# Substitutions in an antibody Fv against a human RRM domain

The target is the RRM domain of human methenyltetrahydrofolate synthase domain-containing protein.

Target sequence: ADVYVGNLPGDARVSDLKRALRELGSVPLRLTWQGPRRRAFLHYPDSAAAQQAVSCLQGLRLGTDTLRVALARQ

Starting Fv, numbered sequentially along each chain: VH: QVQLVQSGAEVKKPGSSVKVSCKASGYTFTSDLMNWVRQAPGQGLEYLGIIFPKYDLTNYNEKFKGRVTITADKSTSTAYMELSSLRSEDTAVYYCARFPLPRGPNPGAKVVWGQGTMVTVSS VL: DVVMTQSPLSLPVTLGQPASISCRSSQSLLDTNGNTLLYWFQQRPGQSPRRLIYQASNRDSGVPDRFSGSGSGTDFTLKISRVEAEDVGVYYCMQVFTLRYTFGQGTKLEIK

Here is the predicted structure of the unmutated complex.
Amino acid sequence: ADVYVGNLPGDARVSDLKRALRELGSVPLRLTWQGPRRRAFLHYPDSAAAQQAVSCLQGLRLGTDTLRVALARQ
Amino acid sequence: QVQLVQSGAEVKKPGSSVKVSCKASGYTFTSDLMNWVRQAPGQGLEYLGIIFPKYDLTNYNEKFKGRVTITADKSTSTAYMELSSLRSEDTAVYYCARFPLPRGPNPGAKVVWGQGTMVTVSS
Amino acid sequence: DVVMTQSPLSLPVTLGQPASISCRSSQSLLDTNGNTLLYWFQQRPGQSPRRLIYQASNRDSGVPDRFSGSGSGTDFTLKISRVEAEDVGVYYCMQVFTLRYTFGQGTKLEIK
Repeated sequence: ADVYVGNLPGDARVSDLKRALRELGSVPLRLTWQGPRRRAFLHYPDSAAAQQAVSCLQGLRLGTDTLRVALARQ
Repeated sequence: QVQLVQSGAEVKKPGSSVKVSCKASGYTFTSDLMNWVRQAPGQGLEYLGIIFPKYDLTNYNEKFKGRVTITADKSTSTAYMELSSLRSEDTAVYYCARFPLPRGPNPGAKVVWGQGTMVTVSS
Repeated sequence: DVVMTQSPLSLPVTLGQPASISCRSSQSLLDTNGNTLLYWFQQRPGQSPRRLIYQASNRDSGVPDRFSGSGSGTDFTLKISRVEAEDVGVYYCMQVFTLRYTFGQGTKLEIK
């Protein structure tokens, strides 16, 4: 199950997001990074893990940008 | 050992802003979450928001979205909370607090509170 | 946002008797690793809050064993097996499941 993360700052680094996710306890199986489009997709083993990640990350801001966090559609 | 020292009491007029500082010592400032909580006289605890200074990550209580800004200066190990468009109901003691990462490796790590900063909003 | 509801809001007790405080969350606080992300705090008169319990049932260092926490999913209880005079204060539950942490309203414990 996938989680969409949008509105990433233009200078965001994938390594920082990965470390933050580990420290916040929301480690995905893998992360698809689309930095030029200011977004990433987090891939979780099931919908329960994905929903928990959305709940944990909802409304999170990086610098002045509020991240858009939602379950990804198929 | 772990200490959080806050700036002094403030008296403010309605419509103005206040910025409270919280200087941390005795731990690695960037490695844990810094939380801001307030308590109006005779009332319960009310959460304002959080910063993870390492990543400049914040999250705010929806009630205060748009009026509260939480920042950190890593070079001085100091967190700040700014509340704008003050009203009389914002009169409260404002606390900073270091909480461990709840899903981190040491969730039982010591919770430390600052001494509190009284902010009084009156004409 | 997760709403935390405490009962009772006022709890008069006789010294030496047990006390029990309930807390209910608007959603489950059980994470996928099996941890329940709930804290209990004590605030004595004139003092900053102090965490008593983390993960619903684990006592912090230095907290007397007369304090215990229990609970599942959405229903949580803090118990004091024998209330002492120093236990006077306000007790708060707090969810740390989301990064928008929230407190219950508080329960004021008083000696009759």

All structures and outcomes here come from computational predictions assessed at the interface, not from measurements.

## Round 1: L:F97Y

L:F97, in CDR-L3, rests against target Q52 (L: and H: mark the binder's light and heavy chains, and target residues have no prefix). Applied to the starting design, L:F97Y is predicted to favor binding, and this variant becomes the baseline for further substitutions. The tyrosine lies against S55 instead. Its hydroxyl may make the ring a better match for this polar stretch of helix.

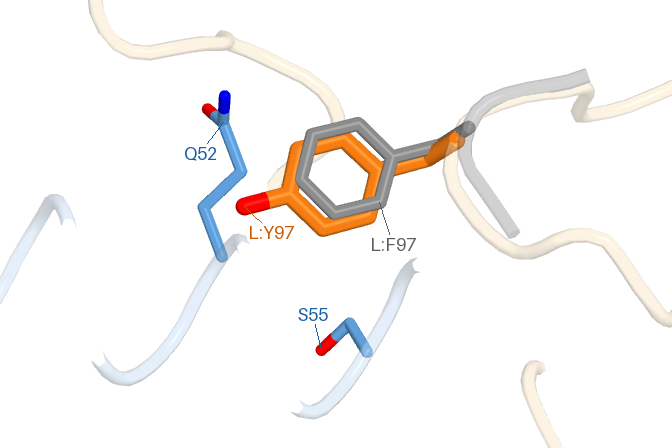
L:F97Y near Q52 and S55, with the old side chain gray, the new one orange and target residues blue. These views use one predicted model apiece and draw its polar contacts as dashes; only those that persist from model to model count as bonds in the text.

## Round 2: H:G104Y

H:G104, in CDR-H3, has no consistent contact with the target. In the prediction, H:G104Y seems to hurt binding, so the baseline stands. The tyrosine only grazes R22 and E23, while H:F52 loses contact with L24. In this setting, the ring apparently gains too little to offset the packing it disturbs.

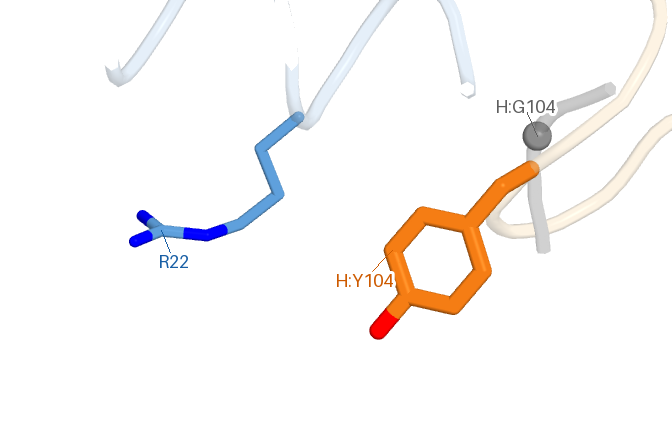
H:G104Y with target residue R22.

## Round 3: H:T58L

H:T58, in CDR-H2, forms a backbone-to-backbone hydrogen bond with R61. Think of H:T58L as a large downgrade to predicted binding; it is dropped. Leucine keeps the bond and adds packing against R61. However, H:F52 leaves L24, and H:N59 trades its packing against G59 and L60 for a hydrogen bond to the G59 backbone. These neighboring losses probably outweigh the local gain.

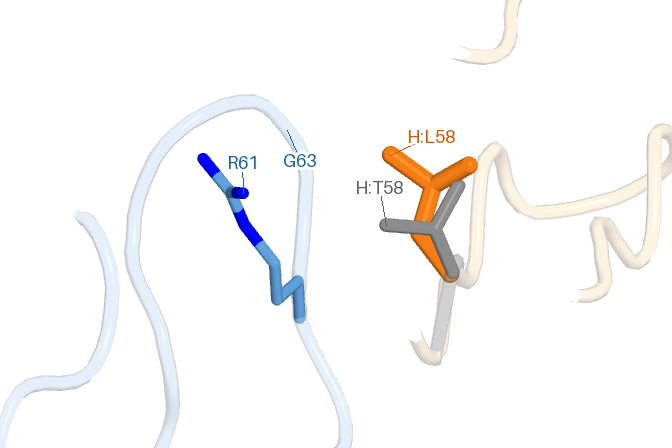
H:T58L with target residues R61 and G63.

## Round 4: H:F52R

The ring of H:F52, in CDR-H2, sits against E23 and L24. Applied to the baseline, H:F52R strongly disfavors modelled binding and is rejected. The variant cannot be placed reliably on the target, so its contacts are unknown. Although arginine could in principle pair with E23, a flexible, charged side chain is probably a poor replacement beside L24.

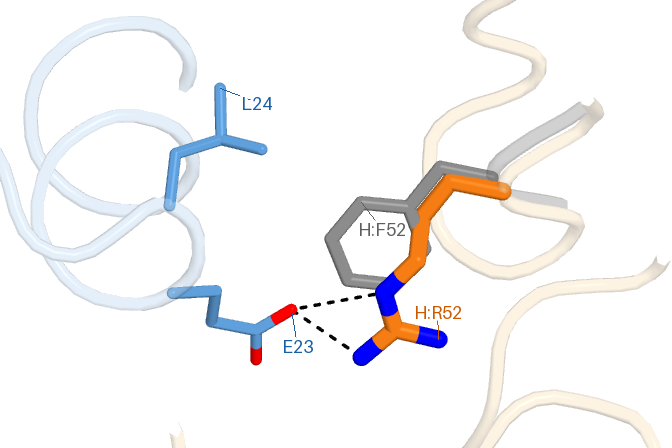
H:F52R with target residues E23 and L24.

## Round 5: H:F52G

H:F52G removes the same side chain from E23 and L24 altogether. It seems to hurt predicted binding severely, and phenylalanine stays. Glycine makes no lasting contact. E23 also loses its salt bridge with H:K54 and its hydrogen bond with H:Y55, while H:L57 parts from L62. This suggests that the ring helps hold its loop neighbors against the target.

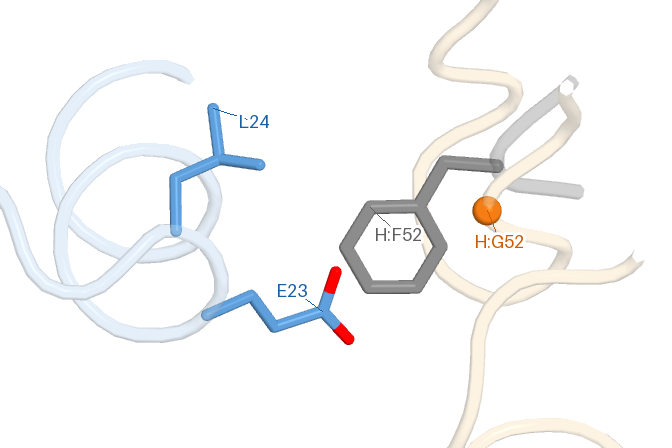
H:F52G with target residues E23 and L24.

## Round 6: H:L57E

In the baseline, H:L57 of CDR-H2 leans against target L62. Think of H:L57E as a major downgrade to computed binding; the baseline is unchanged. No dependable arrangement of the complex emerges. A plausible cause is the cost of taking a carboxylate out of water and placing it against a hydrophobic side chain.

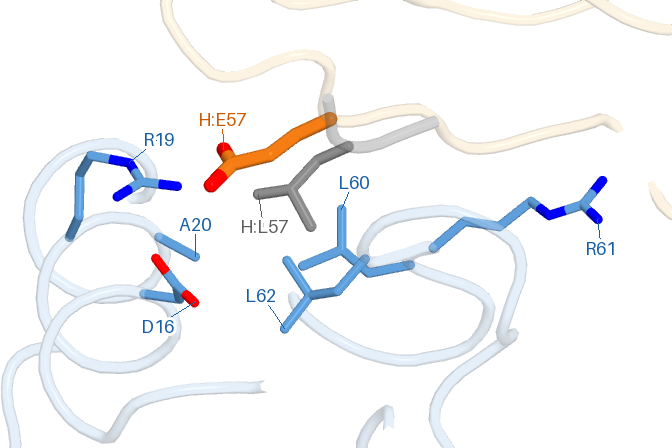
H:L57E with target residues D16, R19, A20, L60, R61 and L62.

## Round 7: H:L101Q

H:L101, in CDR-H3, lies against E23. Applied to the baseline, H:L101Q is expected to disfavor binding strongly and is set aside. Glutamine still touches E23, and H:Y55 gains contact with D16, but H:F52 loses L24 and H:K54 comes close to the similarly charged R19. Leucine may support the surrounding packing in a way that a polar amide cannot.

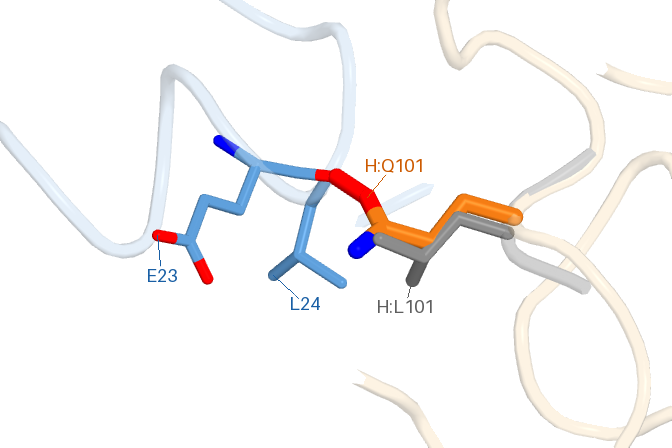
H:L101Q with target residues E23 and L24.

## Round 8: H:T58D

H:T58D puts an acid at the position whose backbone pairs with R61. It appears to hurt modelled binding badly, so threonine remains. Aspartate has no stable contact, and the binder shifts, separating H:Y55 from R19, H:L57 from L62 and H:N59 from G59. Since leucine also fares poorly here, the β-branched threonine may help maintain the local backbone shape.

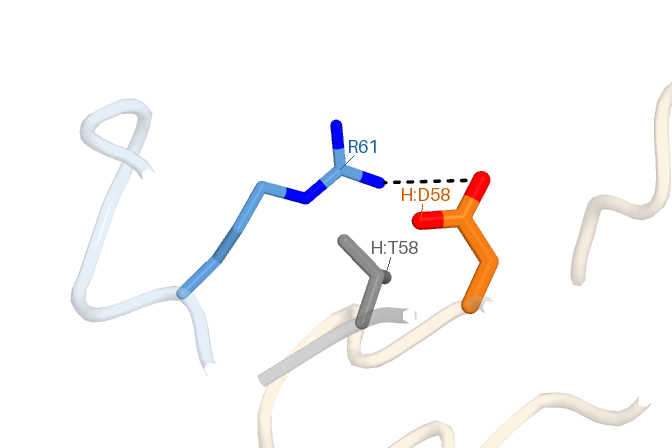
H:T58D with target residue R61.

## Round 9: H:Y55T

H:Y55, in CDR-H2, covers R19, A20 and E23 and forms a hydrogen bond with E23. Think of H:Y55T as a downgrade to predicted binding; it is not kept. Threonine touches only R19. H:K54 loses its salt bridge with E23 and settles against R19, bringing two positive charges together. The shorter side chain probably cannot span the helix surface as tyrosine does.

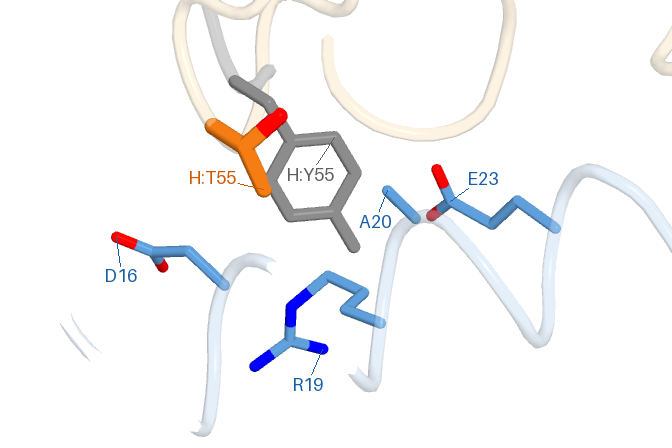
H:Y55T with target residues D16, R19, A20 and E23.

## Round 10: H:K54I

H:K54, in CDR-H2, forms a salt bridge with E23. Applied to the baseline, H:K54I sharply disfavors computed binding and is discarded. Isoleucine finds no regular partner, and H:F52 loses L24. The missing charge pair is the likeliest cause, since a hydrocarbon side chain cannot replace it.

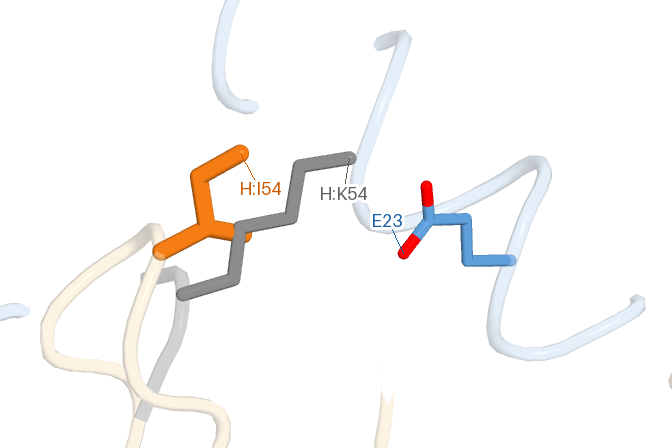
H:K54I with target residue E23.

## Round 11: L:Y97S

L:Y97S replaces the tyrosine lying against S55 with a much smaller hydroxyl-bearing residue. It seems to hurt predicted binding, so tyrosine is retained. Serine makes no sustained contact with the target. A hydroxyl alone appears insufficient without a ring to reach the helix.

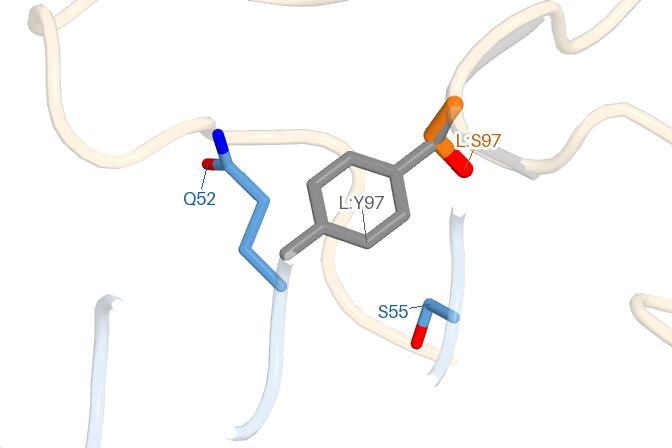
L:Y97S with target residues Q52 and S55.

## Round 12: H:N59R

H:N59, in CDR-H2, hydrogen-bonds to the Q58 backbone and touches G59 and L60. Think of H:N59R as an upgrade to predicted binding; it joins L:F97Y in the baseline. Arginine bonds to the backbones of both S55 and Q58, probably because its length and multiple donors suit the carbonyls at this helix end.

The binder also shifts. H:Y55 leaves R19, meets L60 and takes over the backbone pairing with R61 from H:T58. H:L57 loses L62, and H:K54 approaches R19. The gain may therefore reflect the whole rearrangement as well as the extra bond.

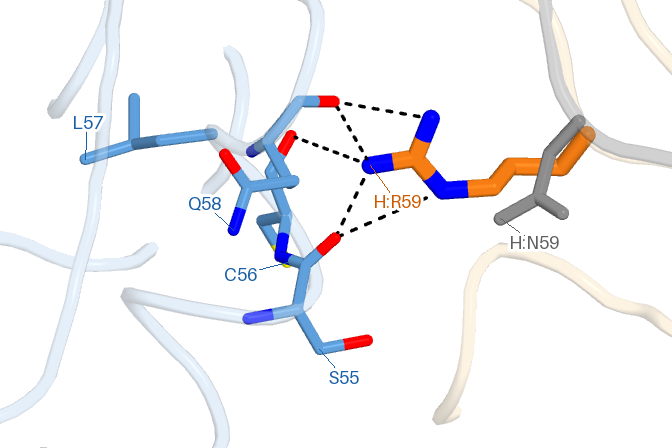
H:N59R with target residues S55, C56, L57 and Q58, the old binder superimposed on the new pose.

## Round 13: H:D56I and H:L57I

In CDR-H2, H:D56 now rests against R61 and H:L57 against L60. Applied together, H:D56I and H:L57I strongly disfavor modelled binding, and neither is kept. Both contacts persist, and H:I57 even adds L24, so the contacts do not explain the result. Losing an acid near R61 or crowding the loop with β-branched residues could matter, but neither substitution can be singled out.

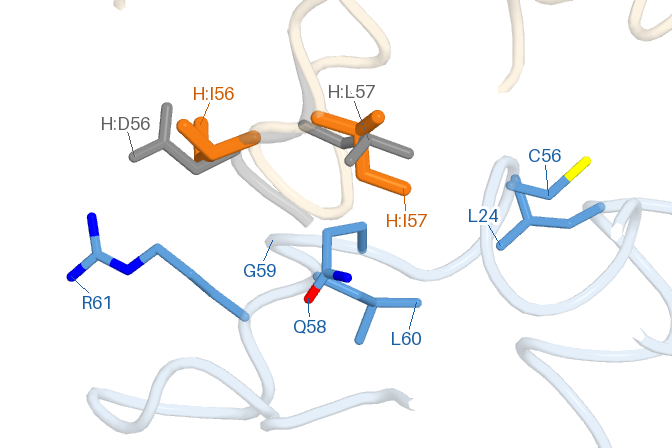
H:D56I and H:L57I with target residues L24, C56, Q58, G59, L60 and R61.

## Round 14: H:R59S

H:R59S shortens the side chain that bonds to the S55 and Q58 backbones. It appears to hurt computed binding, and arginine stays. Serine merely brushes L60, and the binder shifts again. H:Y55 returns to R19, giving up L60, L62 and its backbone bond with R61. H:D56 pairs with the G63 backbone, and H:L57 regains L62. This partial reversal suggests that arginine's reach holds the newer arrangement in place.

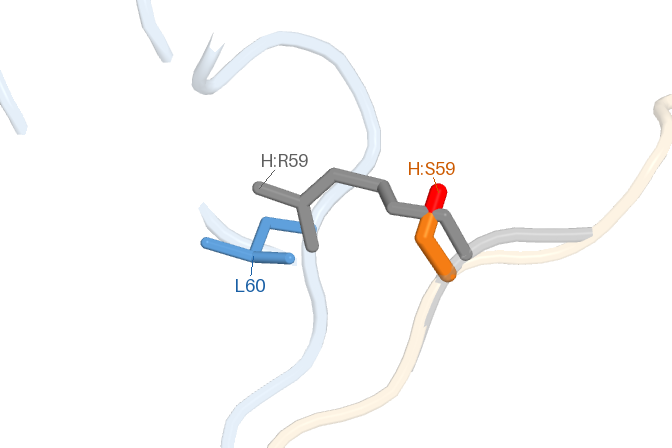
H:R59S with target residue L60, the old binder superimposed on the new pose.

## Round 15: H:G104Y and H:P105K

Neither H:G104 nor H:P105, in CDR-H3, consistently touches the target. Think of H:G104Y with H:P105K as an upgrade to expected binding; both enter the baseline. The tyrosine now settles against R22 and E23, while the lysine has no steady partner.

Replacing proline may free the loop to seat a ring that was unfavorable in round 2. However, the baseline has also acquired H:N59R and shifted since then, so the gain cannot be assigned to either substitution alone.

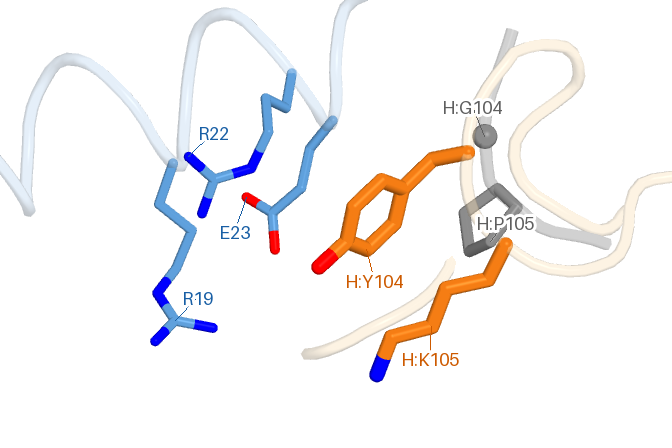
H:G104Y and H:P105K with target residues R19, R22 and E23.

## Round 16: H:F52L

H:F52 still lies against E23 and L24. Applied to the baseline, H:F52L is predicted to disfavor binding and is dropped. Leucine scarcely reaches E23, although H:R103 picks up contact with L24. Taken with the arginine and glycine variants, this suggests that the site needs the broad ring as well as hydrophobicity.

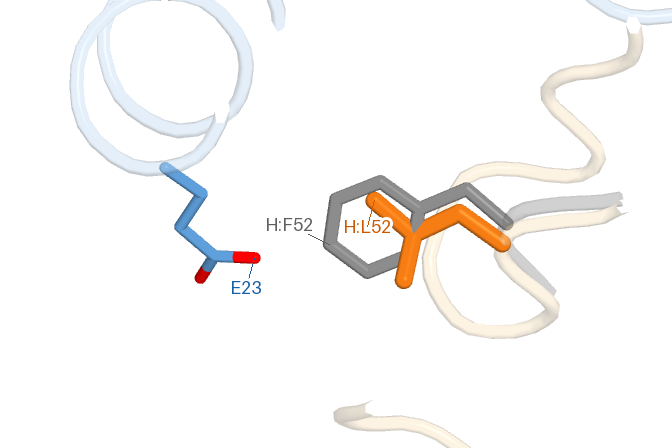
H:F52L with target residue E23, the old binder superimposed on the new pose.

## Round 17: H:Y55D and H:R103Q

H:Y55 now contacts A20, E23, L60 and L62, with hydrogen bonds to E23 and the R61 backbone. H:R103, in CDR-H3, touches G25. Together, H:Y55D and H:R103Q seem to hurt predicted binding severely, and both are rejected. The binder's placement is too uncertain to assign contacts. Exchanging a well-packed ring for an acid beside E23 is a plausible cause, but H:R103Q may also contribute.

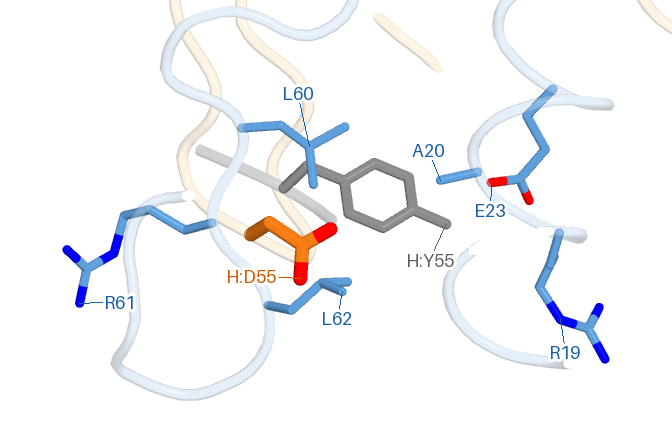
H:Y55D with target residues R19, A20, E23, L60, R61 and L62, the variant superimposed on the earlier design's pose.

## Round 18: H:K54Y

H:K54 pairs with E23 but also sits near the positive charge of R19. Think of H:K54Y as a downgrade to modelled binding; lysine remains. Tyrosine only skims R19 and cannot form the salt bridge. The attraction to E23 appears to be worth more than relief from the nearby repulsion.

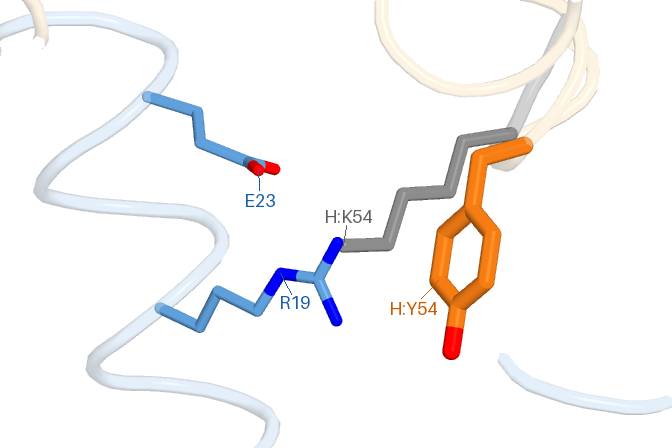
H:K54Y with target residues R19 and E23.

## The final design: L:F97Y, H:N59R, H:G104Y and H:P105K

The best design carries these four substitutions and is predicted to bind far better than the starting Fv.

Final sequence: VH: QVQLVQSGAEVKKPGSSVKVSCKASGYTFTSDLMNWVRQAPGQGLEYLGIIFPKYDLTRYNEKFKGRVTITADKSTSTAYMELSSLRSEDTAVYYCARFPLPRYKNPGAKVVWGQGTMVTVSS VL: DVVMTQSPLSLPVTLGQPASISCRSSQSLLDTNGNTLLYWFQQRPGQSPRRLIYQASNRDSGVPDRFSGSGSGTDFTLKISRVEAEDVGVYYCMQVYTLRYTFGQGTKLEIK

Its interface is modelled with confidence. In this complex, H:R59 bonds to the backbones of S55, C56 and Q58, while L:Y97 lies against Q52 and hydrogen-bonds to it.

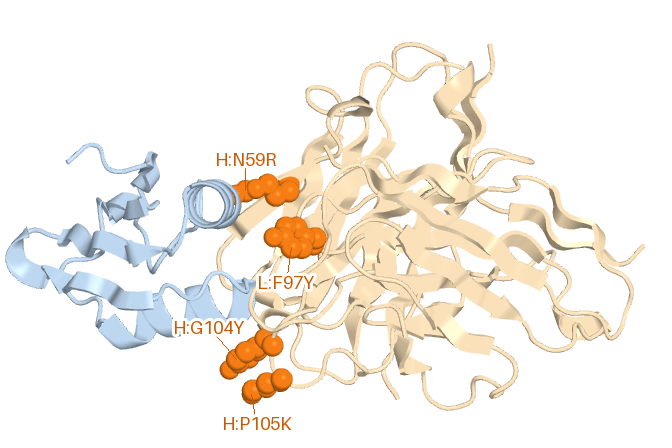
The final complex, with the target pale blue, the binder pale orange and side chains that differ from the start as orange spheres.

## What the target wants from a binder

The predictions favor a binder that surrounds E23 and covers the nearby L24, L60 and L62. CDR-H2 carries most of this interface, with an aromatic ring at H:F52, a positive charge at H:K54, a hydrogen-bonding ring at H:Y55 and a hydrophobic side chain at H:L57. From CDR-H3, H:L101 adds nonpolar packing against E23.

Around that core, they favor side chains with reach: the long hydrogen-bond donor H:R59 for the target backbone, and the polar ring of L:Y97 near Q52 and S55. H:Y104, against R22 and E23, is supported only in the company of H:K105 and H:R59.

They disfavor shrinking the contacting rings, removing the salt bridge to E23, and putting charged or polar groups in place of H:F52, H:L57 or H:L101. They also disfavor leucine or aspartate at H:T58 and paired isoleucines at H:D56 and H:L57, a reminder that an added contact does not by itself improve predicted binding.